The starting design is a 122-residue nanobody that sits against a largely helical surface of the chaperone modulatory protein CbpM, from Pseudomonadota, touching it with CDR2, CDR3 and one face of the framework. All structures and effects described here are computed predictions, not measurements, and real binding may differ.

Target sequence: MADPHSSAVEGIVVEEQIRLTLDDLSRACHVARTEVIILVEAGVLEPAGTGPENWFFAGPALRRARVALRLARDLELGVTGTAVALELLDEIEALRSRLRRAGLL

Starting nanobody: EVQLVESGGGVVQPGRSLRLSCAASGFTFSKFSMHWVRQAPGKGLEWIGNIWDDGSSNYNPSLKSLVTISRDDSTNTLYLQMNSLRAEDTAIYYCARLGLSDDDEDLFRLSWGKGTLVTVSS

Structure prediction before any mutation:
Amino acid sequence: MADPHSSAVEGIVVEEQIRLTLDDLSRACHVARTEVIILVEAGVLEPAGTGPENWFFAGPALRRARVALRLARDLELGVTGTAVALELLDEIEALRSRLRRAGLL
Amino acid sequence: EVQLVESGGGVVQPGRSLRLSCAASGFTFSKFSMHWVRQAPGKGLEWIGNIWDDGSSNYNPSLKSLVTISRDDSTNTLYLQMNSLRAEDTAIYYCARLGLSDDDEDLFRLSWGKGTLVTVSS
Repeated sequence: MADPHSSAVEGIVVEEQIRLTLDDLSRACHVARTEVIILVEAGVLEPAGTGPENWFFAGPALRRARVALRLARDLELGVTGTAVALELLDEIEALRSRLRRAGLL
Repeated sequence: EVQLVESGGGVVQPGRSLRLSCAASGFTFSKFSMHWVRQAPGKGLEWIGNIWDDGSSNYNPSLKSLVTISRDDSTNTLYLQMNSLRAEDTAIYYCARLGLSDDDEDLFRLSWGKGTLVTVSS
């Protein structure tokens, strides 16, 4: 179907197939496992699997975790505030995407 | 520029072993988890596994008994050892870098090579 050297669309498909463990995220973000667990409990990250030792995260979760940690640190937000901020950012992007498809952006 | 070049593919008989290589350049290899992914003809992409610089690795549970990932940080080379190959292992095999940079941009991208074809045929 797609040329593996091709577009950003193919890169996104590969990211969705990659499976990261709790340890993978902890290492990649340079934070303790407990920090990642807190993000999951707050709904910032939504892994598959039951319990921390069986969690798998898709590749995009790494980007989301990094953004969440930066927001919490740079804006001095707690985890709840960070979660709300990310939900608002998600909504803004969804609205912008709809506007682009309608030709209004 | 990040470059990943896979090699070692070819035609092999079922039951044989094959070792694939991925030469990496353009980044600090030891700072990233390195991954193998494959795509069989007419199928979607399938993640094989990853490995960190200290040897910590995770595998797709369906492939865990068939493959071993290793790396040599002194030569910036990633390896995939495949044993007891079957016809269903016929695929293009890609290495990939997934990871965060210390850069503050959104440079958090999957980089991957052109792939190397493995054909398992009697």

Residues are numbered sequentially along each chain, not by an antibody scheme. In the framework, Val37, Leu45 and Trp112 gather around the target's Val14, while Trp47 lies along the target's Gln17, Ile18 and Arg19. In CDR2, Trp52 rests on target Asp24, Arg27 and Ala28, with nearby polar residues bonding to the aspartate and arginine. CDR3 brings Leu100 and Phe108 to the helix bearing target Leu62, Arg63 and Arg66. Each step mutates the incumbent, the best design so far, and is judged against it.

When it comes to G99A+R109S, predicted binding gets worse. Neither CDR3 residue has a steady target contact beforehand, and the variant cannot be placed reliably, so the contacts do not explain the loss. The starting design remains the incumbent.

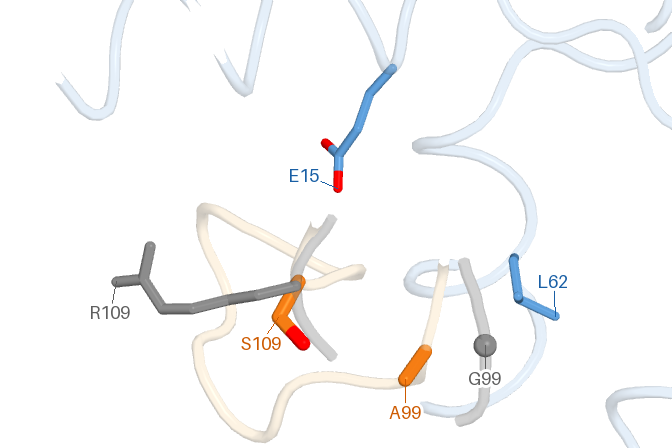
G99A+R109S overlaid on the earlier pose near target Glu15 and Leu62, with old side chains gray, new ones orange and target residues blue. In every panel, a dashed line is a polar contact in that particular model; only those that persist from model to model count as bonds in the text.

With S101G+L107D in place, the nanobody is predicted to outbind the incumbent. Position 101 gives up its backbone hydrogen bond to target Arg66, and position 107 has no steady contact as either leucine or aspartate. Elsewhere, binder Asp53 gains a salt bridge to target Arg27. A more flexible, more acidic CDR3 may suit this arginine-rich surface, although neither mutation can be credited alone. Both are carried forward.

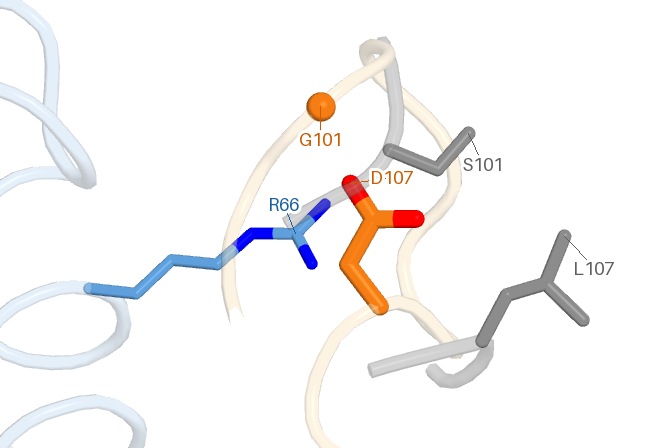
S101G+L107D near target Arg66, with the old binder overlaid on the new pose.

For W52Y+L98M, the direction of predicted binding is steeply downward. In the incumbent, Trp52 hydrogen-bonds to target Asp24 and covers Asp24, Arg27 and Ala28, while the binder's Leu98 nestles among target Ile18, Leu20 and Leu62. The variant has no dependable pose. A smaller ring and a more flexible chain could each loosen the fit.

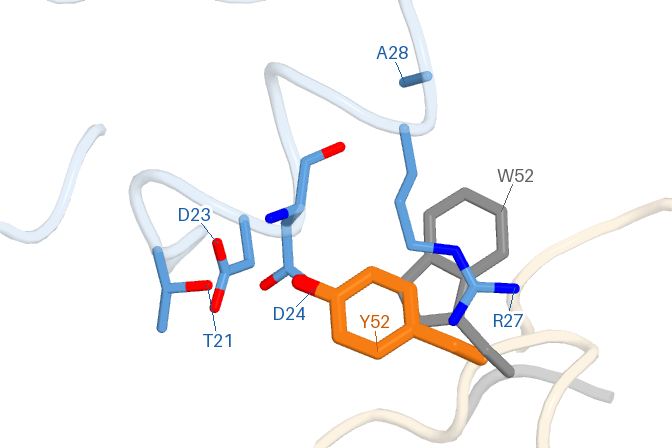
W52Y on the earlier pose, beside target Asp24, Arg27 and Ala28.

L100D+L110P: a far worse binder, by prediction. The incumbent's Leu100 lies against target Leu62 and Arg66, and its Leu110 against target Gly11, Val14 and Glu15. No clear binding mode emerges once they are replaced. Aspartate may bring a charge too near a hydrophobic patch, and proline may distort the base of CDR3.

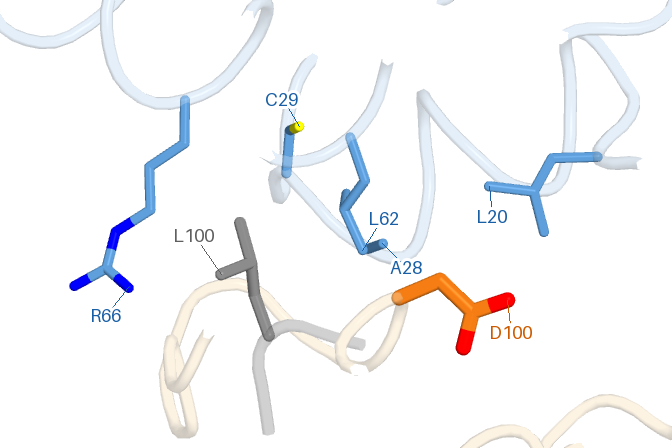
L100D on the earlier pose, among target Leu20, Ala28, Leu62 and Arg66.

As for W52Y+E105Q, modelled binding gets much worse, and the pose becomes uncertain. Binder Glu105 has no steady contact to lose, so suspicion falls on the replacement of Trp52. Tyrosine can donate a hydrogen bond, but from a different position than the indole nitrogen, and may not reach target Asp24 properly. The lost negative charge could also contribute.

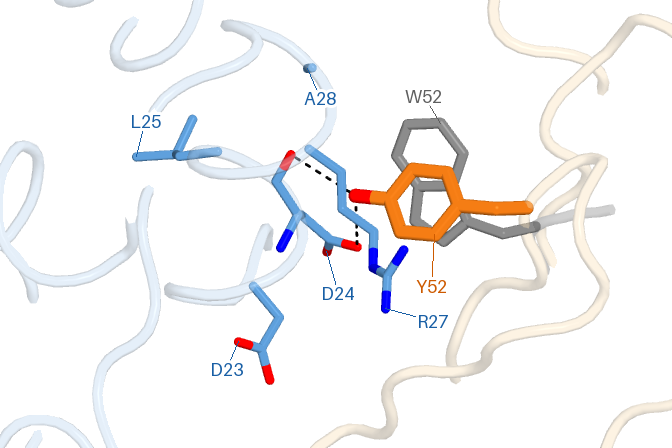
W52Y with target Asp23, Asp24, Leu25, Arg27 and Ala28.

Carrying W52Y+F108M, the nanobody is expected to fall far short of the incumbent. Besides Trp52, this step alters the binder's Phe108, whose ring leans on target Leu62 and Arg63. Methionine is hydrophobic but offers no rigid, flat face. The variant cannot be positioned with confidence, plausibly because aromatic packing suffers in both loops.

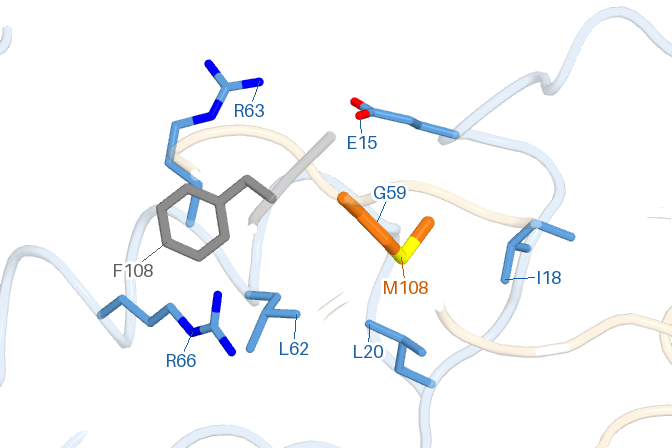
F108M near target Ile18, Leu20, Leu62, Arg63 and Arg66.

Under W52D+D104W, computed binding heads sharply down, with no trustworthy pose. Aspartate removes the ring at binder position 52 and would set a negative charge beside target Asp24, where repulsion is likely. The new tryptophan enters at a CDR3 position that only grazes target Arg66, and it evidently does not make up the difference.

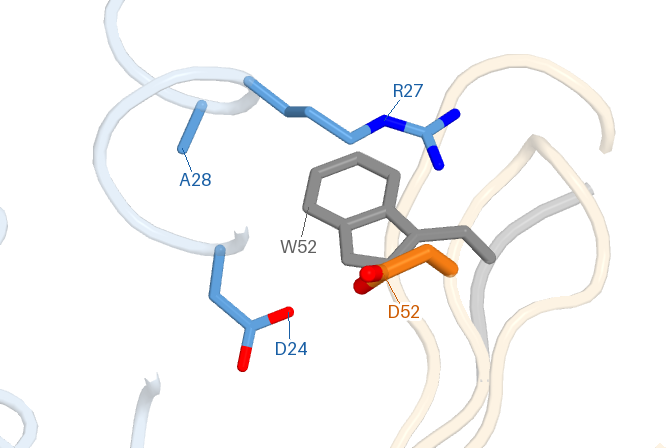
W52D on the earlier pose, facing target Asp24, Arg27 and Ala28.

L98N+F108P gives a much poorer predicted binder. The incumbent's Leu98 and Phe108 both touch target Leu62, and the leucine also reaches Ile18 and Leu20. Asparagine is similar to leucine in size but polar, and proline removes the aromatic ring while constraining the backbone. Loss of hydrophobic cover may be why no convincing complex results.

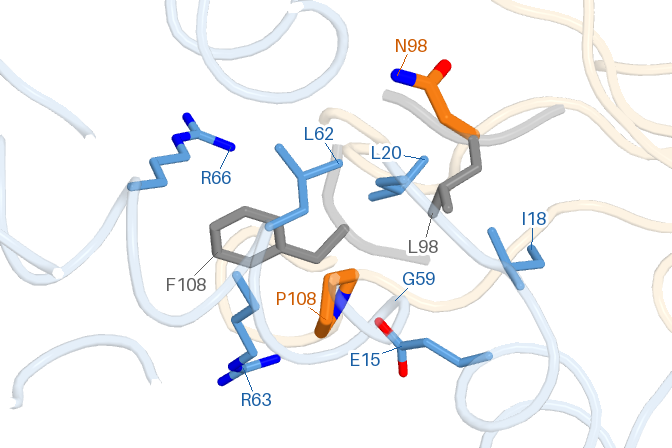
L98N+F108P on the earlier pose, near target Ile18, Leu20, Leu62 and Arg63.

In the case of N50R+D103Q, predicted binding weakens greatly. Beforehand, binder Asn50 hydrogen-bonds to target Asp24, and binder Asp103 just brushes target Arg66. Arginine might seem a natural partner for Asp24, but it may be too long for a space that asparagine already spans. The variant's placement is too uncertain to confirm this.

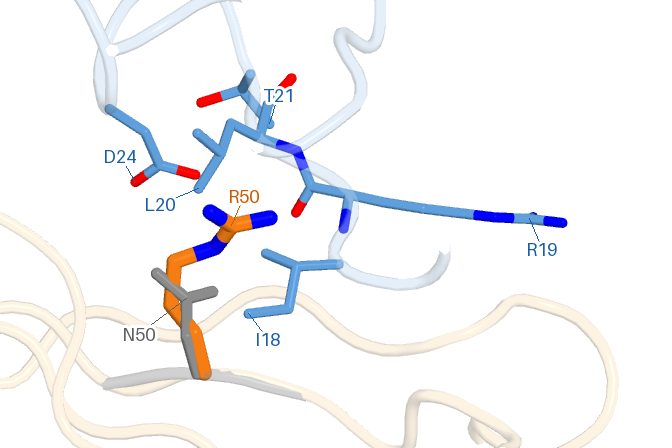
N50R on the earlier pose, beside target Ile18 through Thr21 and Asp24.

With W52F+E105V, the nanobody is modelled to underperform the incumbent by a wide margin, and it finds no settled pose. Phenylalanine keeps binder position 52 aromatic, but it is smaller than tryptophan and its ring cannot hydrogen-bond to target Asp24. Since binder Glu105 has no steady partner, the likely lesson is that an aromatic ring alone is insufficient.

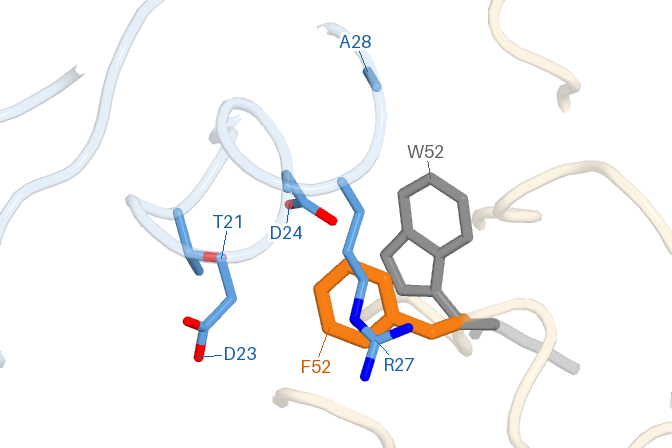
W52F with target Thr21, Asp23, Asp24, Arg27 and Ala28.

For L98K+E105F, expected binding moves strongly downward. Lysine would put a charge where the binder's Leu98 meets target Ile18, Leu20 and Leu62, none of which can neutralize it. Phenylalanine meanwhile replaces a glutamate that has no steady contact. Burying the charge is the more obvious cost, though there is no reliable structure of the variant to show it.

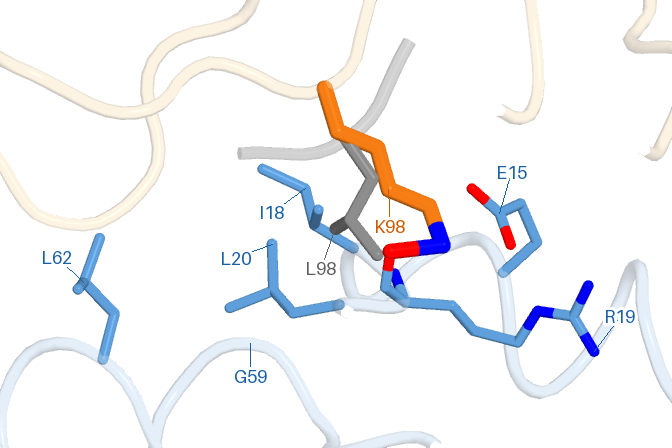
L98K near target Glu15, Ile18, Leu20 and Leu62.

D54I+L100G: a far better binder, by prediction. Binder position 54 trades its salt bridge with target Arg27 for packing against the same residue, and Gly100 gives up the leucine's contacts with target Leu62 and Arg66. The pose shifts. The binder's His35 now meets target Ile18, its Val37 meets target Val14, and its Leu45 exchanges packing on target Val13 for a backbone hydrogen bond to Gln17. Target Arg27 loses its contacts with binder Trp52 and Asp53.

An arginine has a hydrocarbon stem as well as a charged tip, so isoleucine is a reasonable partner, and glycine may give CDR3 room to settle differently. This step does not separate the two effects, and both mutations pass into the new incumbent.

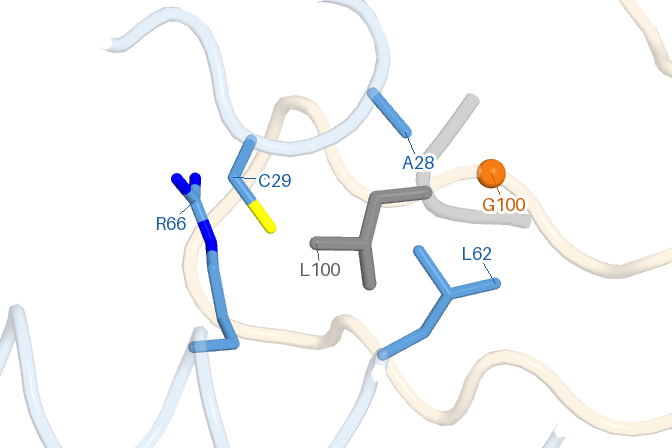
L100G with target Ala28, Cys29, Leu62 and Arg66.

When it comes to I54D+G101S, predicted binding gets far worse. In the shifted incumbent, Gly101 makes a backbone hydrogen bond to target Arg66, and Asp107 makes one to target Arg63. The variant loses both, along with the packing of its Trp52 on target Leu20 and its Asn58 on target Arg19. Binder Asp54 regains the salt bridge to target Arg27, and Trp52 returns to that arginine, but these contacts apparently do not compensate.

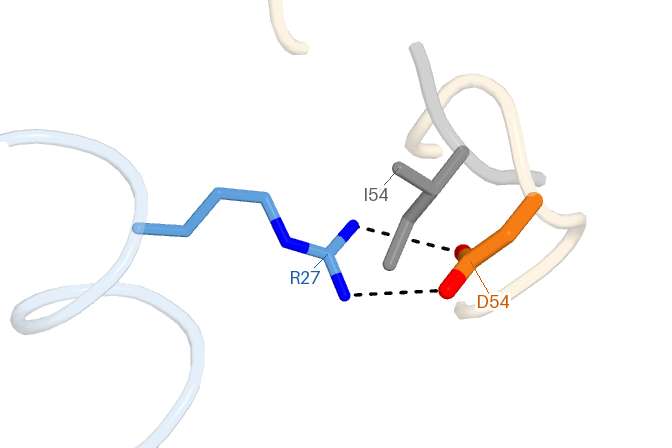
I54D beside target Arg27.

With S33L+G101S in place, the nanobody is expected to trail the incumbent badly. Its Leu33 only skims target Leu20, where serine had no steady contact, and its Ser101 keeps a faint touch on target Arg66 in place of the hydrogen bond. Binder Trp52, Ile54 and Asp107 lose their hold on target Leu20, Arg27 and Arg63, respectively. Together with the previous step, this suggests that the loop needs glycine's small size or backbone freedom at position 101.

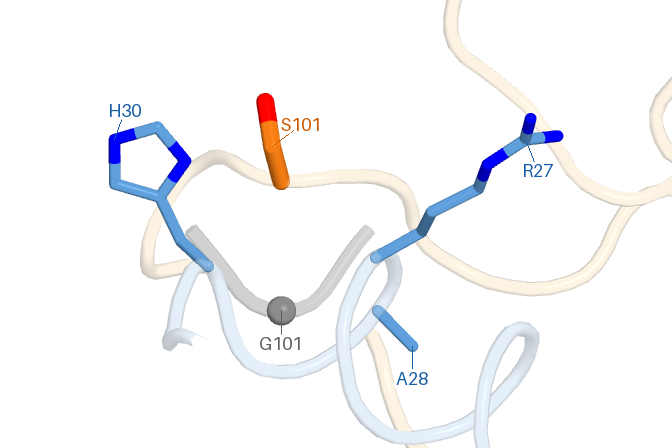
G101S with target Arg27, Ala28 and His30, the old binder overlaid on the new pose.

Under S33L+D107A, modelled binding turns steeply downward. Binder Leu33 again makes only glancing contact with target Leu20. Binder Ala107 loses the backbone hydrogen bond to target Arg63 and scarcely reaches Leu62 and Arg66. The pose moves, separating binder Trp52, Ile54 and Phe108 from target Leu20, Arg27 and Ala28, respectively, although CDR2 gains other contacts. Aspartate may help hold the loop in place through its attraction to the nearby arginines.

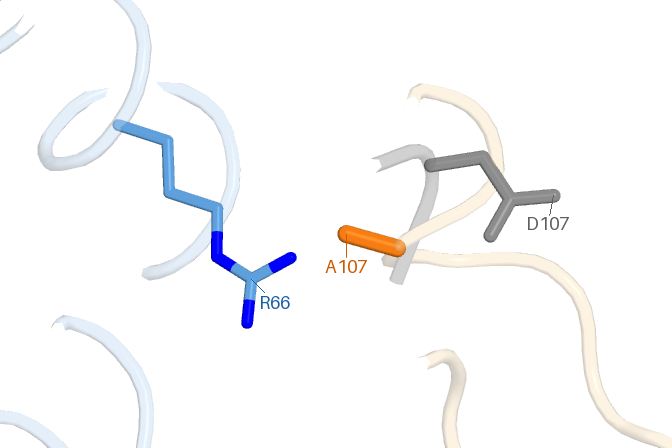
D107A beside target Arg66.

I54D+D107A gives a much weaker predicted binder. Its Asp54 forms the salt bridge to target Arg27 in place of isoleucine's packing, and its Ala107 rests on target Arg66 instead of bonding to Arg63. As the pose shifts, Arg63 also loses a backbone hydrogen bond with binder Phe108 and packing with binder Arg109, and binder Trp52 again leaves target Leu20. The weakened hold on Arg63 is a plausible cause, though either mutation may contribute.

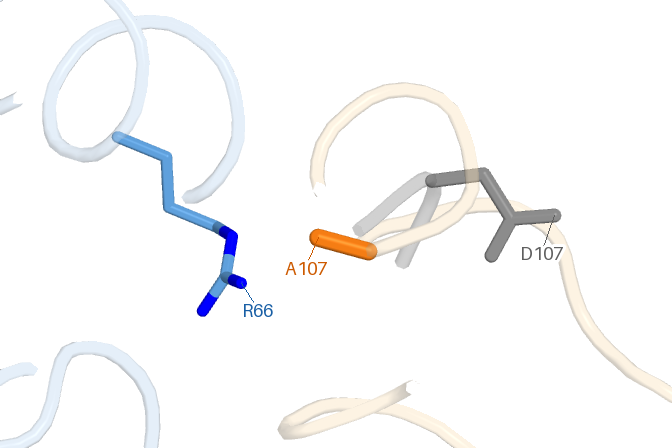
D107A in this variant, with target Arg66.

As for G101N+F108P, computed binding gets much worse, and no credible pose remains. The incumbent's Phe108 touches target Ala28, Leu62, Arg63 and Arg66 and makes a backbone hydrogen bond to Arg63. Proline is unlikely to reproduce that packing or backbone geometry, while asparagine may disturb the bond between binder Gly101 and target Arg66. The incumbent stands.

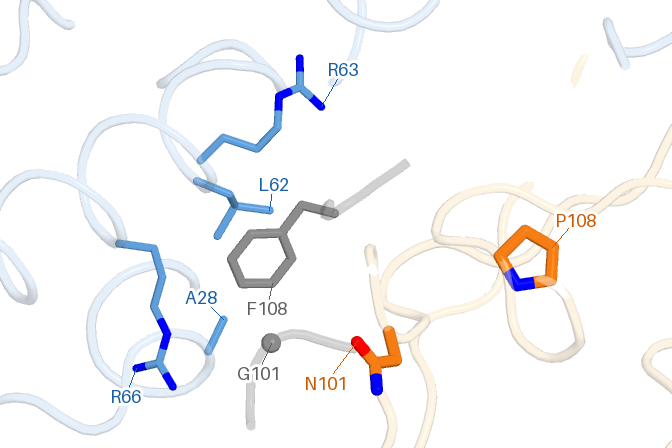
G101N+F108P on the earlier pose, near target Ala28, Leu62, Arg63 and Arg66.

The best design overall carries D54I+L100G+S101G+L107D. It is predicted to bind far better than the starting nanobody, and its interface is modelled with confidence.

Final nanobody: EVQLVESGGGVVQPGRSLRLSCAASGFTFSKFSMHWVRQAPGKGLEWIGNIWDIGSSNYNPSLKSLVTISRDDSTNTLYLQMNSLRAEDTAIYYCARLGGGDDDEDDFRLSWGKGTLVTVSS

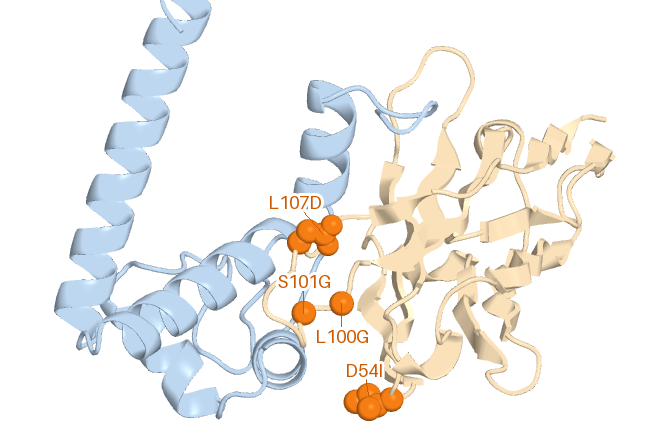
The final complex, with the target pale blue, the binder pale orange and the side chains that differ from the start as orange spheres.

Against CbpM, the predictions favor a hydrophobic framework face, with binder Val37, Leu45 and Trp112 around target Val14, and binder Trp47 along target Gln17 to Arg19. In CDR2 they favor tryptophan at position 52, which covers target Leu20 and Ala28 and joins binder Asn58 in hydrogen-bonding to target Asp24. At binder position 54, nonpolar packing on target Arg27 appears preferable to a salt bridge. In CDR3 they favor glycines at 100 and 101, aspartate at 107 and phenylalanine at 108, a combination that places backbone hydrogen bonds on target Arg63 and Arg66 and a ring against Leu62. Binder Arg109 adds a salt bridge to target Glu15.

Because the mutations come in pairs, these individual preferences remain inferences. The predictions weigh against smaller rings or an acid at binder position 52, arginine at 50, leucine at 33, polar or charged side chains at 98, anything larger than glycine at 101, and proline at 108 or 110.